Side-chain substitutions in a nanobody against L-dopachrome isomerase

The target is L-dopachrome isomerase from Schizopora paradoxa: MPFIQLETNIKVEDSKTLVTKLSKLSSRLLGRPESLILVKYTHNEALCFDGTFEPAFCLQAASLGDFSPEKNPGLIAEYTAFLKENLPGADDKRGFVVFHDPGPDSIGFTGTTIAQLLKKAKEGSQ

The starting nanobody, numbered sequentially along the chain: DVQLQASGGGSVQAGGSLRLSCVASQNNIFALIAGWYRQVPGSQRERVALILFDTIIYAGSVEGRFTISRDNAKNSIYLQMNNLKPEDSAVYYCRAVFSGDYWGQGTQVTVSS

Predicted starting complex, target first:
Amino acid sequence: MPFIQLETNIKVEDSKTLVTKLSKLSSRLLGRPESLILVKYTHNEALCFDGTFEPAFCLQAASLGDFSPEKNPGLIAEYTAFLKENLPGADDKRGFVVFHDPGPDSIGFTGTTIAQLLKKAKEGSQ
Amino acid sequence: DVQLQASGGGSVQAGGSLRLSCVASQNNIFALIAGWYRQVPGSQRERVALILFDTIIYAGSVEGRFTISRDNAKNSIYLQMNNLKPEDSAVYYCRAVFSGDYWGQGTQVTVSS
């Protein structure tokens, strides 16, 4: 259930191509099909890092069970490389990559929580 | 809409093996929650093996003998059943929970002494 949010003060002309590439990257990195991946790009001219408005970024990824101290350095390296390649003027010293696991009680799909879907599956009832 | 087709059941002697398959008519159906359940006539349907995201859970009675697997490229899940016992005899149903809650039609497994 990955939800990827990229916020940056860098304007990208073809933002649909950017999010399509980010969706495919996230599918490969996290081992989840794109049908479970939601990607958002936000251009925010007022994004400020180190008190300045020079090129900066924040990538936040929320997903269930995909993050750990062992995996995170490699994942962050991959996302950082993607941002440097696809955001004109991006500097890896002017942005954060942040991971969050919301837990199954704090994420919803099809009108209920993932925790309730798991409970239904474990009980074998419809 | 979405159809799940279960296959691979049959008759086998105790100690034998069978491999069940379930194919979905649409992509990604098994991506979230997938599993195998079984039912003996007159009893409630019981959980056998589940894939819950990246976690696998087995019923205690089958752990070490059964292995669930998923092949997203073939849009399929499998149940490898080894060292079969007469109490494993049942109709086996595959299930997927994704955009909806989908069940296969069932495949009969019969284990004779």
């Amino acid at each position: 259930m990955p939800f990827i949010q990229l916020e940056t003060n860098i304007k990208v002309e073809d933002s649909k191509t950017l999010v399509t590439k980010l969706s495919k990257l996230s599918s490969r990195l996290l081992g989840r099909p794109e049908s479970l991946i939601l990607v958002k790009y936000t251009h925010n001219e007022a994004l400020c890092f180190d008190g300045t408005f020079e090129p900066a970024f924040c990538l936040q990824a929320a997903s269930l069970g995909d993050f750990s101290p062992e995996k995170n350095p490699g994942l962050i390296a991959e996302y950082t490389a993607f941002l440097k390649e696809n955001l004109p003027g991006a500097d890896d010293k002017r942005g954060f990559v942040v991971f969050h696991d919301p837990g199954p009680d704090s994420i919803g799909f099809t009108g209920t929580t993932i925790a309730q879907l798991l409970k239904k599956a474990k009980e074998g009832s419809q | 809409d979405v159809q799940l087709q279960a296959s691979g059941g049959g008759s086998v002697q105790a100690g034998g093996s069978l491999r069940l398959s379930c194919v979905a008519s649409q992509n990604n159906i098994f991506a979230l929650i997938a599993g195998w359940y079984r039912q003996v006539p007159g009893s409630q349907r019981e959980r056998v093996a589940l894939i819950l995201f990246d976690t696998i859970i087995y019923a205690g009675s089958v752990e070490g003998r059964f292995t669930i697997s998923r092949d997203n490229a073939k849009n399929s899940i499998y149940l490898q059943m080894n060292n079969l016992k007469p109490e494993d005899s049942a109709v086996y149903y595959c299930r997927a929970v994704f955009s909806g809650d989908y069940w296969g039609q069932g495949t009969q497994v019969t284990v004779s002494s």

Every structure and outcome here comes from computation, and none from a measurement.

1. The first substitution is F98Y, in the binder's CDR3, where Phe98 rests against target Leu36. Predicted binding is essentially unchanged, and the starting design remains the baseline. The tyrosine lies against target Phe109 instead, so it seems to trade one hydrophobic contact for another, with no evident gain from its hydroxyl.

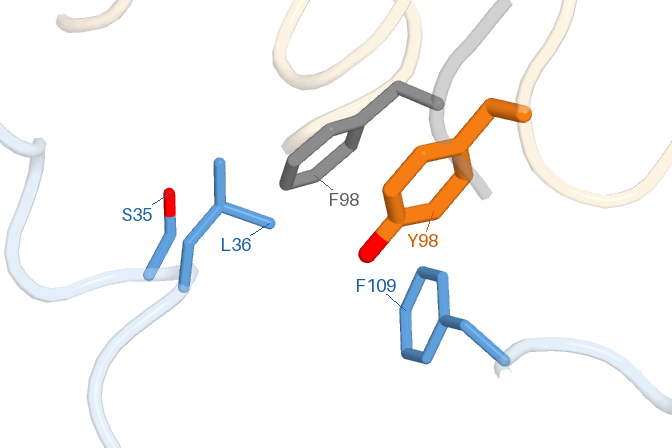
F98Y with target Ser35, Leu36 and Phe109, showing the old side chain in gray, the new one in orange and target residues in blue. Here and below, any dashes link polar atoms that lie close in one sampled model; the text follows the consensus of the predictions, so the two can differ.

2. R95Y replaces a CDR3 arginine that hydrogen bonds to the backbone of target Lys120 and Ser125. The variant scores below the baseline. It cannot be placed reliably on the target, so there are no new contacts to read, but a rigid ring probably cannot reproduce the arginine's backbone bonds.

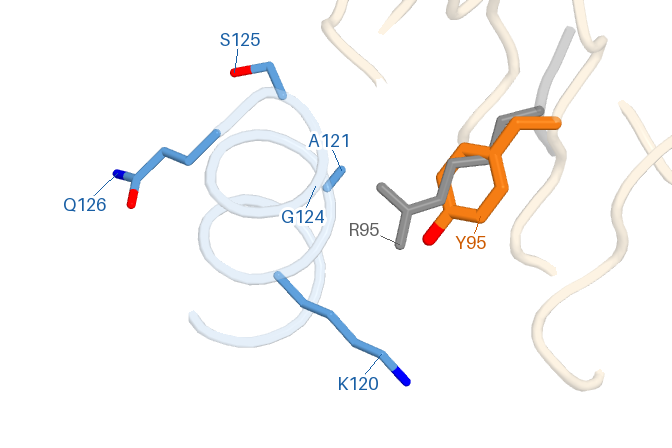
R95Y beside target Lys120, Ala121, Gly124, Ser125 and Gln126.

3. In CDR2, L50D puts a carboxylate where the leucine packs against target Lys122. This is predicted to impair binding, and no dependable structure of the complex emerges. An acid beside a lysine looks attractive, but the leucine may be covering the lysine's hydrocarbon stem, where a charge would be costly to bury.

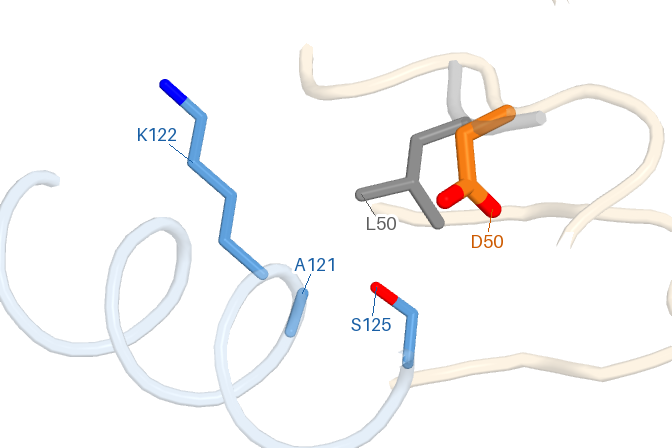
L50D with target Ala121, Lys122 and Ser125.

4. F98W enlarges the CDR3 ring that touches target Leu36. The variant scores about level with the baseline and is not kept. Tryptophan spreads across target Ser35, Leu36 and Phe109, while binder Ala31 loses its contact with target Pro33. Gain and loss may cancel, or this site may simply accept any of the aromatic rings tried.

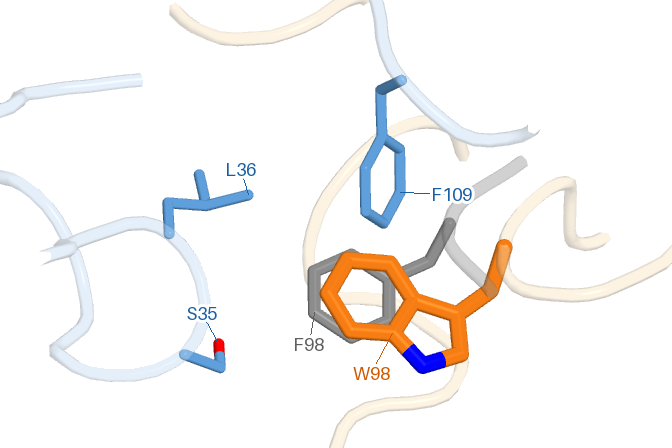
F98W near target Ser35, Leu36 and Phe109.

5. R95S shortens the binder side chain that reaches the backbone of target Lys120 and Ser125. Predicted affinity decreases, and the nanobody's position becomes uncertain. Serine can donate a hydrogen bond, but it is presumably too short to span the gap that arginine crosses.

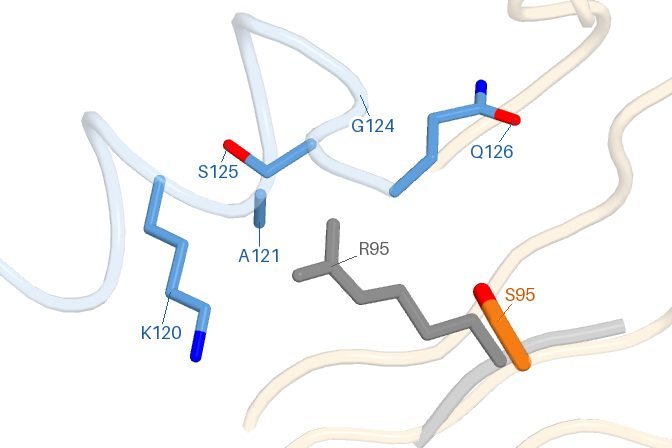
R95S with target Lys120, Ala121 and Gly124 through Gln126.

6. F53L alters the CDR2 phenylalanine nestled among target Met1, Leu64, Ile114 and Leu118. By the model, the variant is about as likely to bind as the baseline, which stays in place. Leucine only grazes target Arg32, Leu64 and Ile114. The contacts do not explain why so much packing can go at no apparent cost; the ring may contribute less than its surroundings suggest.

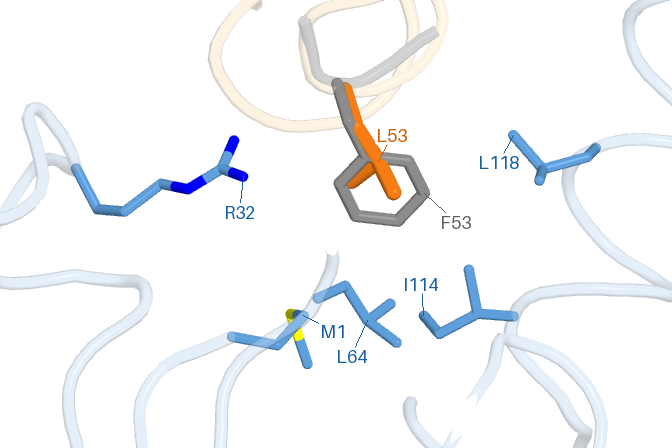
F53L among target Met1, Arg32, Leu64, Ile114 and Leu118.

7. A31T introduces a hydroxyl in CDR1, where the alanine touches target Pro33 and Leu36. Predicted binding holds steady, and the baseline keeps its alanine. Thr31 stays against Pro33 and hydrogen bonds to target Ser35, while binder Leu32 picks up Leu36. Binder Asn28 gives up its own bond to Ser35, so the serine has changed partners, probably with little net benefit.

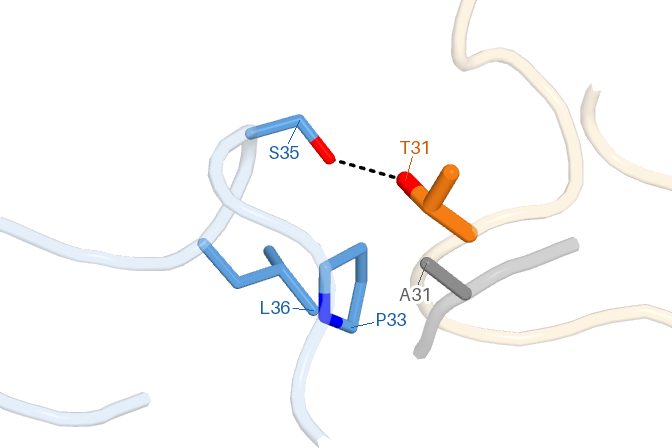
A31T beside target Pro33, Ser35 and Leu36.

8. L50Y sets an aromatic ring in place of the binder leucine lying against target Lys122. The model finds this variant less likely to bind and gives it no trustworthy placement. Taken with L50D, this suggests that the position prefers a nonpolar side chain of moderate size.

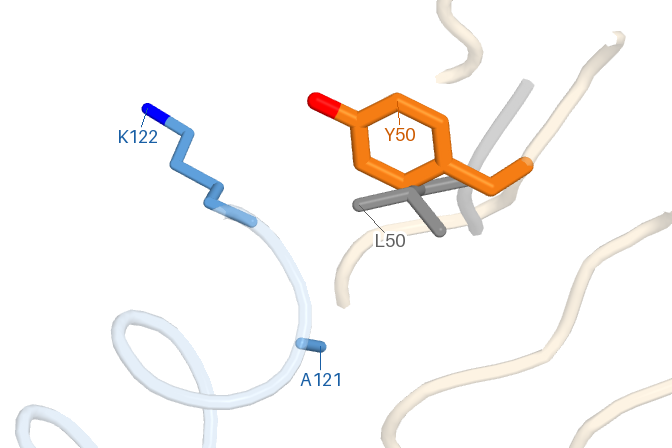
L50Y with target Ala121 and Lys122.

9. D101N neutralizes the CDR3 aspartate that packs against target Lys120 and forms a salt bridge with it. Predicted binding is reduced, and the complex is too uncertain to inspect. Since asparagine is almost the same size and shape as aspartate, the missing charge is the likeliest cause.

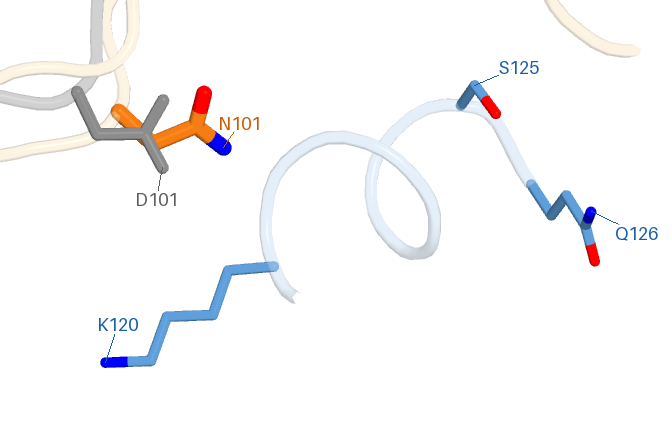
D101N near target Lys120, Ser125 and Gln126.

10. L32Q places an amide in CDR1, where the leucine contacts target Met1 and Phe109. The variant scores below the baseline, with no well-defined arrangement on the target. Both of those target side chains are hydrophobic, and glutamine would probably have to shed water there without finding hydrogen bonds in return.

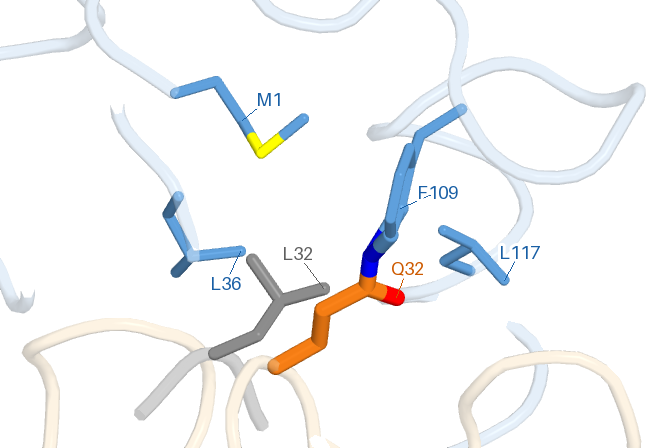
L32Q with target Met1, Leu36, Phe109 and Leu117.

11. D101Q exchanges the binder aspartate paired with target Lys120 for a longer, neutral side chain. Predicted affinity decreases, and the docking is unreliable. Neither amide stands in for the carboxylate, which strengthens the inference that charge matters here.

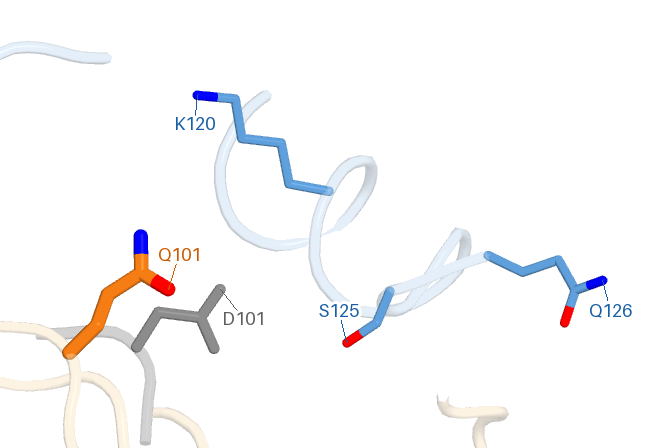
D101Q beside target Lys120, Ser125 and Gln126.

12. R95K keeps the positive charge of the binder arginine that bonds to the backbone of target Lys120 and Ser125. The substitution is predicted to impair binding and yields no convincing complex. Charge alone appears insufficient: arginine's flat guanidinium group can donate hydrogen bonds over a wider span than lysine's single amine.

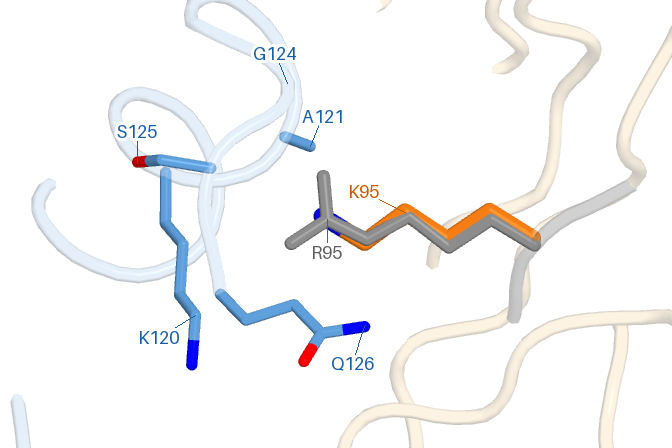
R95K, superimposed on the earlier design's pose, with target Lys120, Ala121 and Gly124 through Gln126.

13. A31D brings an acid to the CDR1 position where alanine meets target Pro33 and Leu36. Predicted binding is greatly improved, and this variant becomes the baseline. Asp31 packs against Pro33 and takes over the hydrogen bond to target Ser35 from binder Asn28, while binder Phe53 gains target Arg32 and loses Ile114. Threonine also bonded to Ser35 without any benefit, so that contact alone does not account for the gain. A carboxylate may accept a stronger bond, or suit the positive charge of nearby Arg32, although no salt bridge appears.

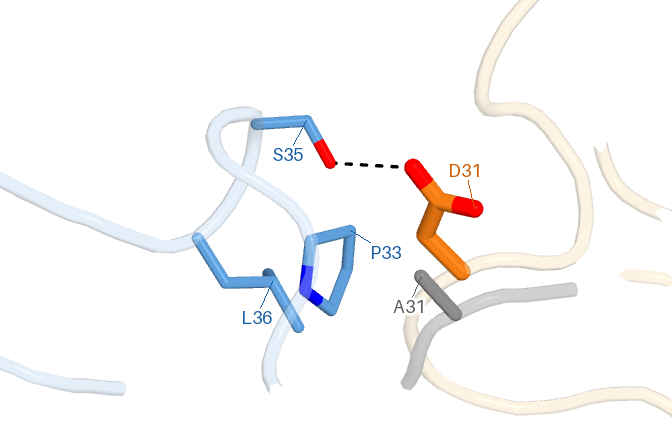
A31D with target Pro33, Ser35 and Leu36.

14. D31W swaps that binder aspartate, which touches target Pro33 and bonds to Ser35, for a bulky indole. The variant scores far below the baseline. Trp31 covers target Met1, Pro33 and Leu36, and the Ser35 hydrogen bond reverts to binder Asn28. Binder Leu32 also exchanges target Phe109 for Ile114. Broader hydrophobic contact apparently cannot make up for losing the small, charged acceptor.

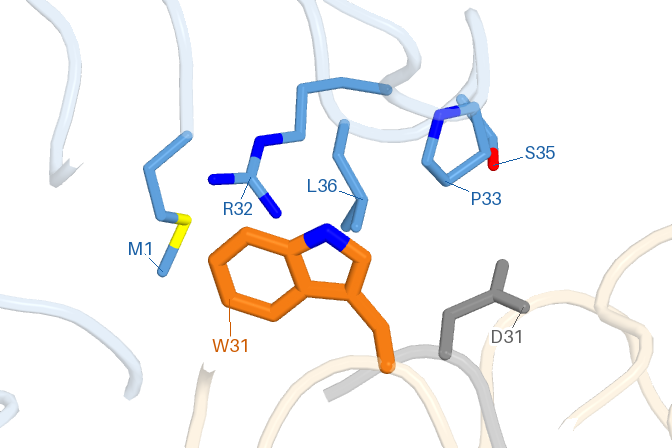
D31W among target Met1, Arg32, Pro33, Ser35 and Leu36.

15. I57D changes a CDR2 isoleucine that, in the current baseline, leans on target Lys122. Predicted affinity increases, and the substitution is carried forward with A31D. Asp57 keeps the packing and adds a salt bridge to Lys122, the probable source of the gain. Elsewhere, binder Arg47 loses its bond to that lysine's backbone, and target Lys120 loses both its salt bridge to binder Asp101 and its close approach to the like-charged binder Arg95. The contrast with L50D suggests that an acid near Lys122 helps only when suitably placed to meet its charged tip.

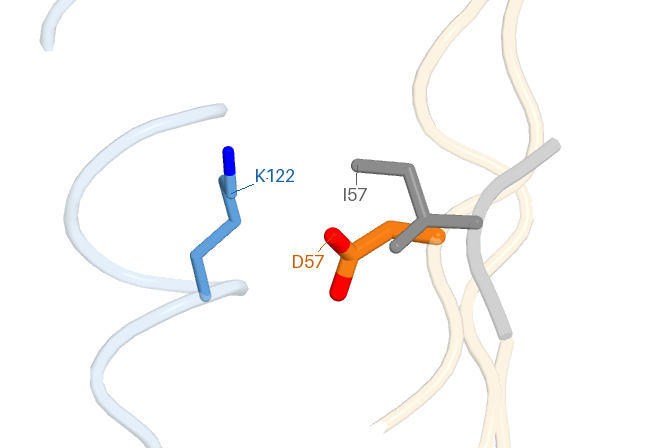
I57D beside target Lys122.

16. D31L substitutes a nonpolar side chain of similar shape for the binder aspartate at target Pro33 and Ser35. By the model, this variant is much less likely to bind. Leu31 makes only glancing contact with target Ser35 and Leu36, and binder Phe98 loses touch with Ser35. Target Lys120 regains its salt bridge to binder Asp101 and its proximity to binder Arg95. As with tryptophan, the likely cost is the loss of the carboxylate and its hydrogen bond.

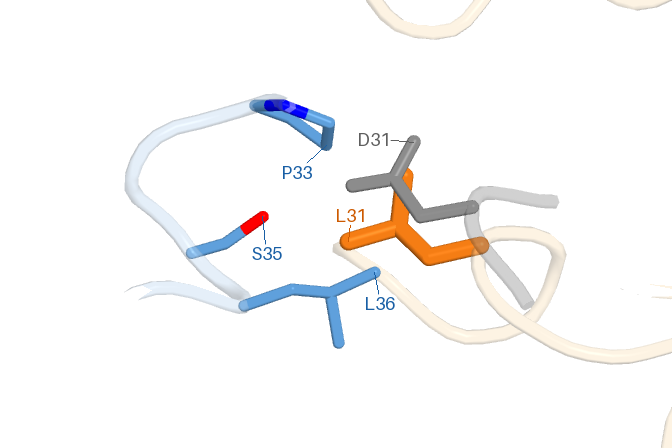
D31L near target Pro33, Ser35 and Leu36.

17. I33Y replaces the CDR1 isoleucine seated on Leu117, Leu118 and Ala121 of a target helix. Predicted binding is sharply reduced, and the model settles on no reliable complex. Isoleucine probably fits this hydrophobic face closely, leaving little room for a long ring with a polar tip.

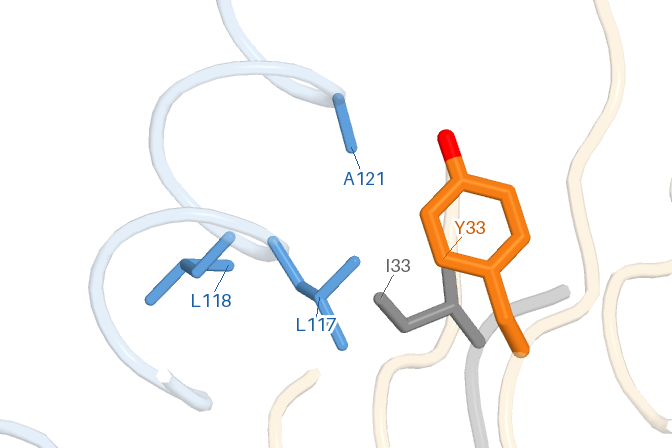
I33Y with target Leu117, Leu118 and Ala121.

18. V97I adds one carbon to a CDR3 valine that just brushes target Leu117. The variant scores above the baseline and takes its place, retaining both earlier aspartates. Ile97 packs against target Lys120 and Ala121. Binder Asp101 also gains packing with Lys120, and binder Arg95 recovers its bond to that residue's backbone, though this brings their positive charges close. Binder Phe98 loses contact with target Ser35. The longer side chain plausibly fills a small gap and settles CDR3 against the helix.

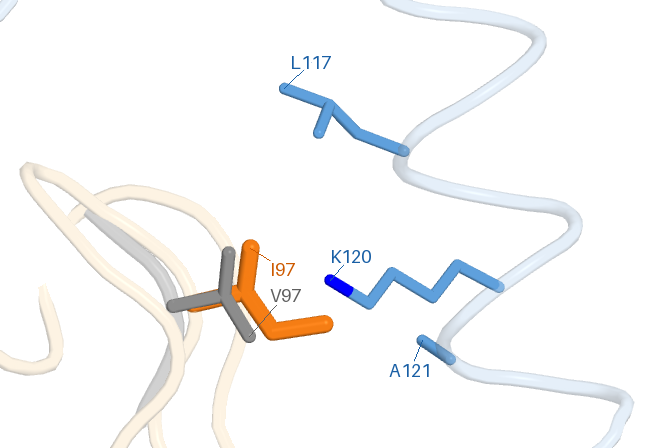
V97I beside target Leu117, Lys120 and Ala121.

19. R95Y is now made on this baseline, where the binder arginine bonds to the backbone of target Lys120 and sits near its positive charge. Predicted affinity decreases, so the arginine stays. Tyr95 rests on target Ala121 without the backbone bond, and binder Leu50 loses its contact with target Lys122. The hydrogen bond seems to be worth more than any relief from charge repulsion.

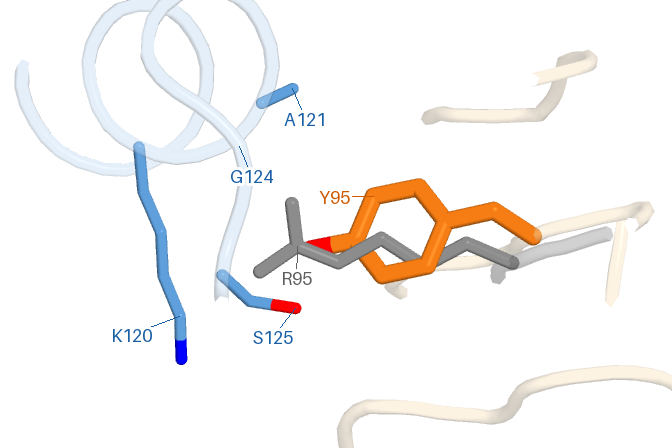
R95Y with target Lys120, Ala121, Gly124 and Ser125.

The best design overall carries A31D, I57D and V97I. It scores far above the starting nanobody, and its interface is predicted with confidence.

Its sequence is: DVQLQASGGGSVQAGGSLRLSCVASQNNIFDLIAGWYRQVPGSQRERVALILFDTIDYAGSVEGRFTISRDNAKNSIYLQMNNLKPEDSAVYYCRAIFSGDYWGQGTQVTVSS

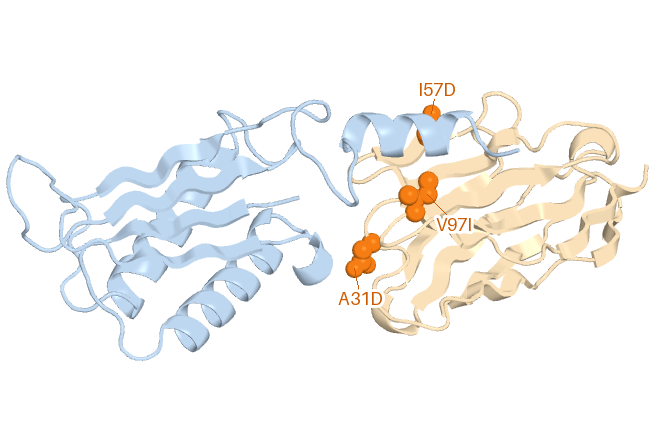
The whole final complex, with the target in pale blue, the binder in pale orange and the side chains that differ from the start as orange spheres.

The predictions favor a binder that combines snug aliphatic packing with a few well-placed charges. The largest gain comes from aspartate at binder position 31, facing target Pro33 and Ser35. Threonine there does no better than alanine, and leucine and tryptophan fall far short of aspartate.

Along the target helix from Leu117 to Lys122, the model prefers isoleucine at binder positions 33 and 97 and leucine at 50. It also favors arginine at binder position 95, to reach the target backbone, and aspartate at 101, opposite target Lys120. Aspartate at binder position 57 improves predicted binding too, though its salt bridge to target Lys122 is not among the contacts in the final model, which leaves that explanation less secure. Away from the helix, binder position 32 does better as leucine than as glutamine, against the hydrophobic patch around target Phe109.

Two binder positions look more forgiving: 98 accepts tyrosine or tryptophan and 53 accepts leucine, all without predicted gain. The changes to avoid, by these predictions, are tyrosine at 33 or 50, an acid at 50, a neutral amide at 32 or 101, and replacing Arg95, even with lysine.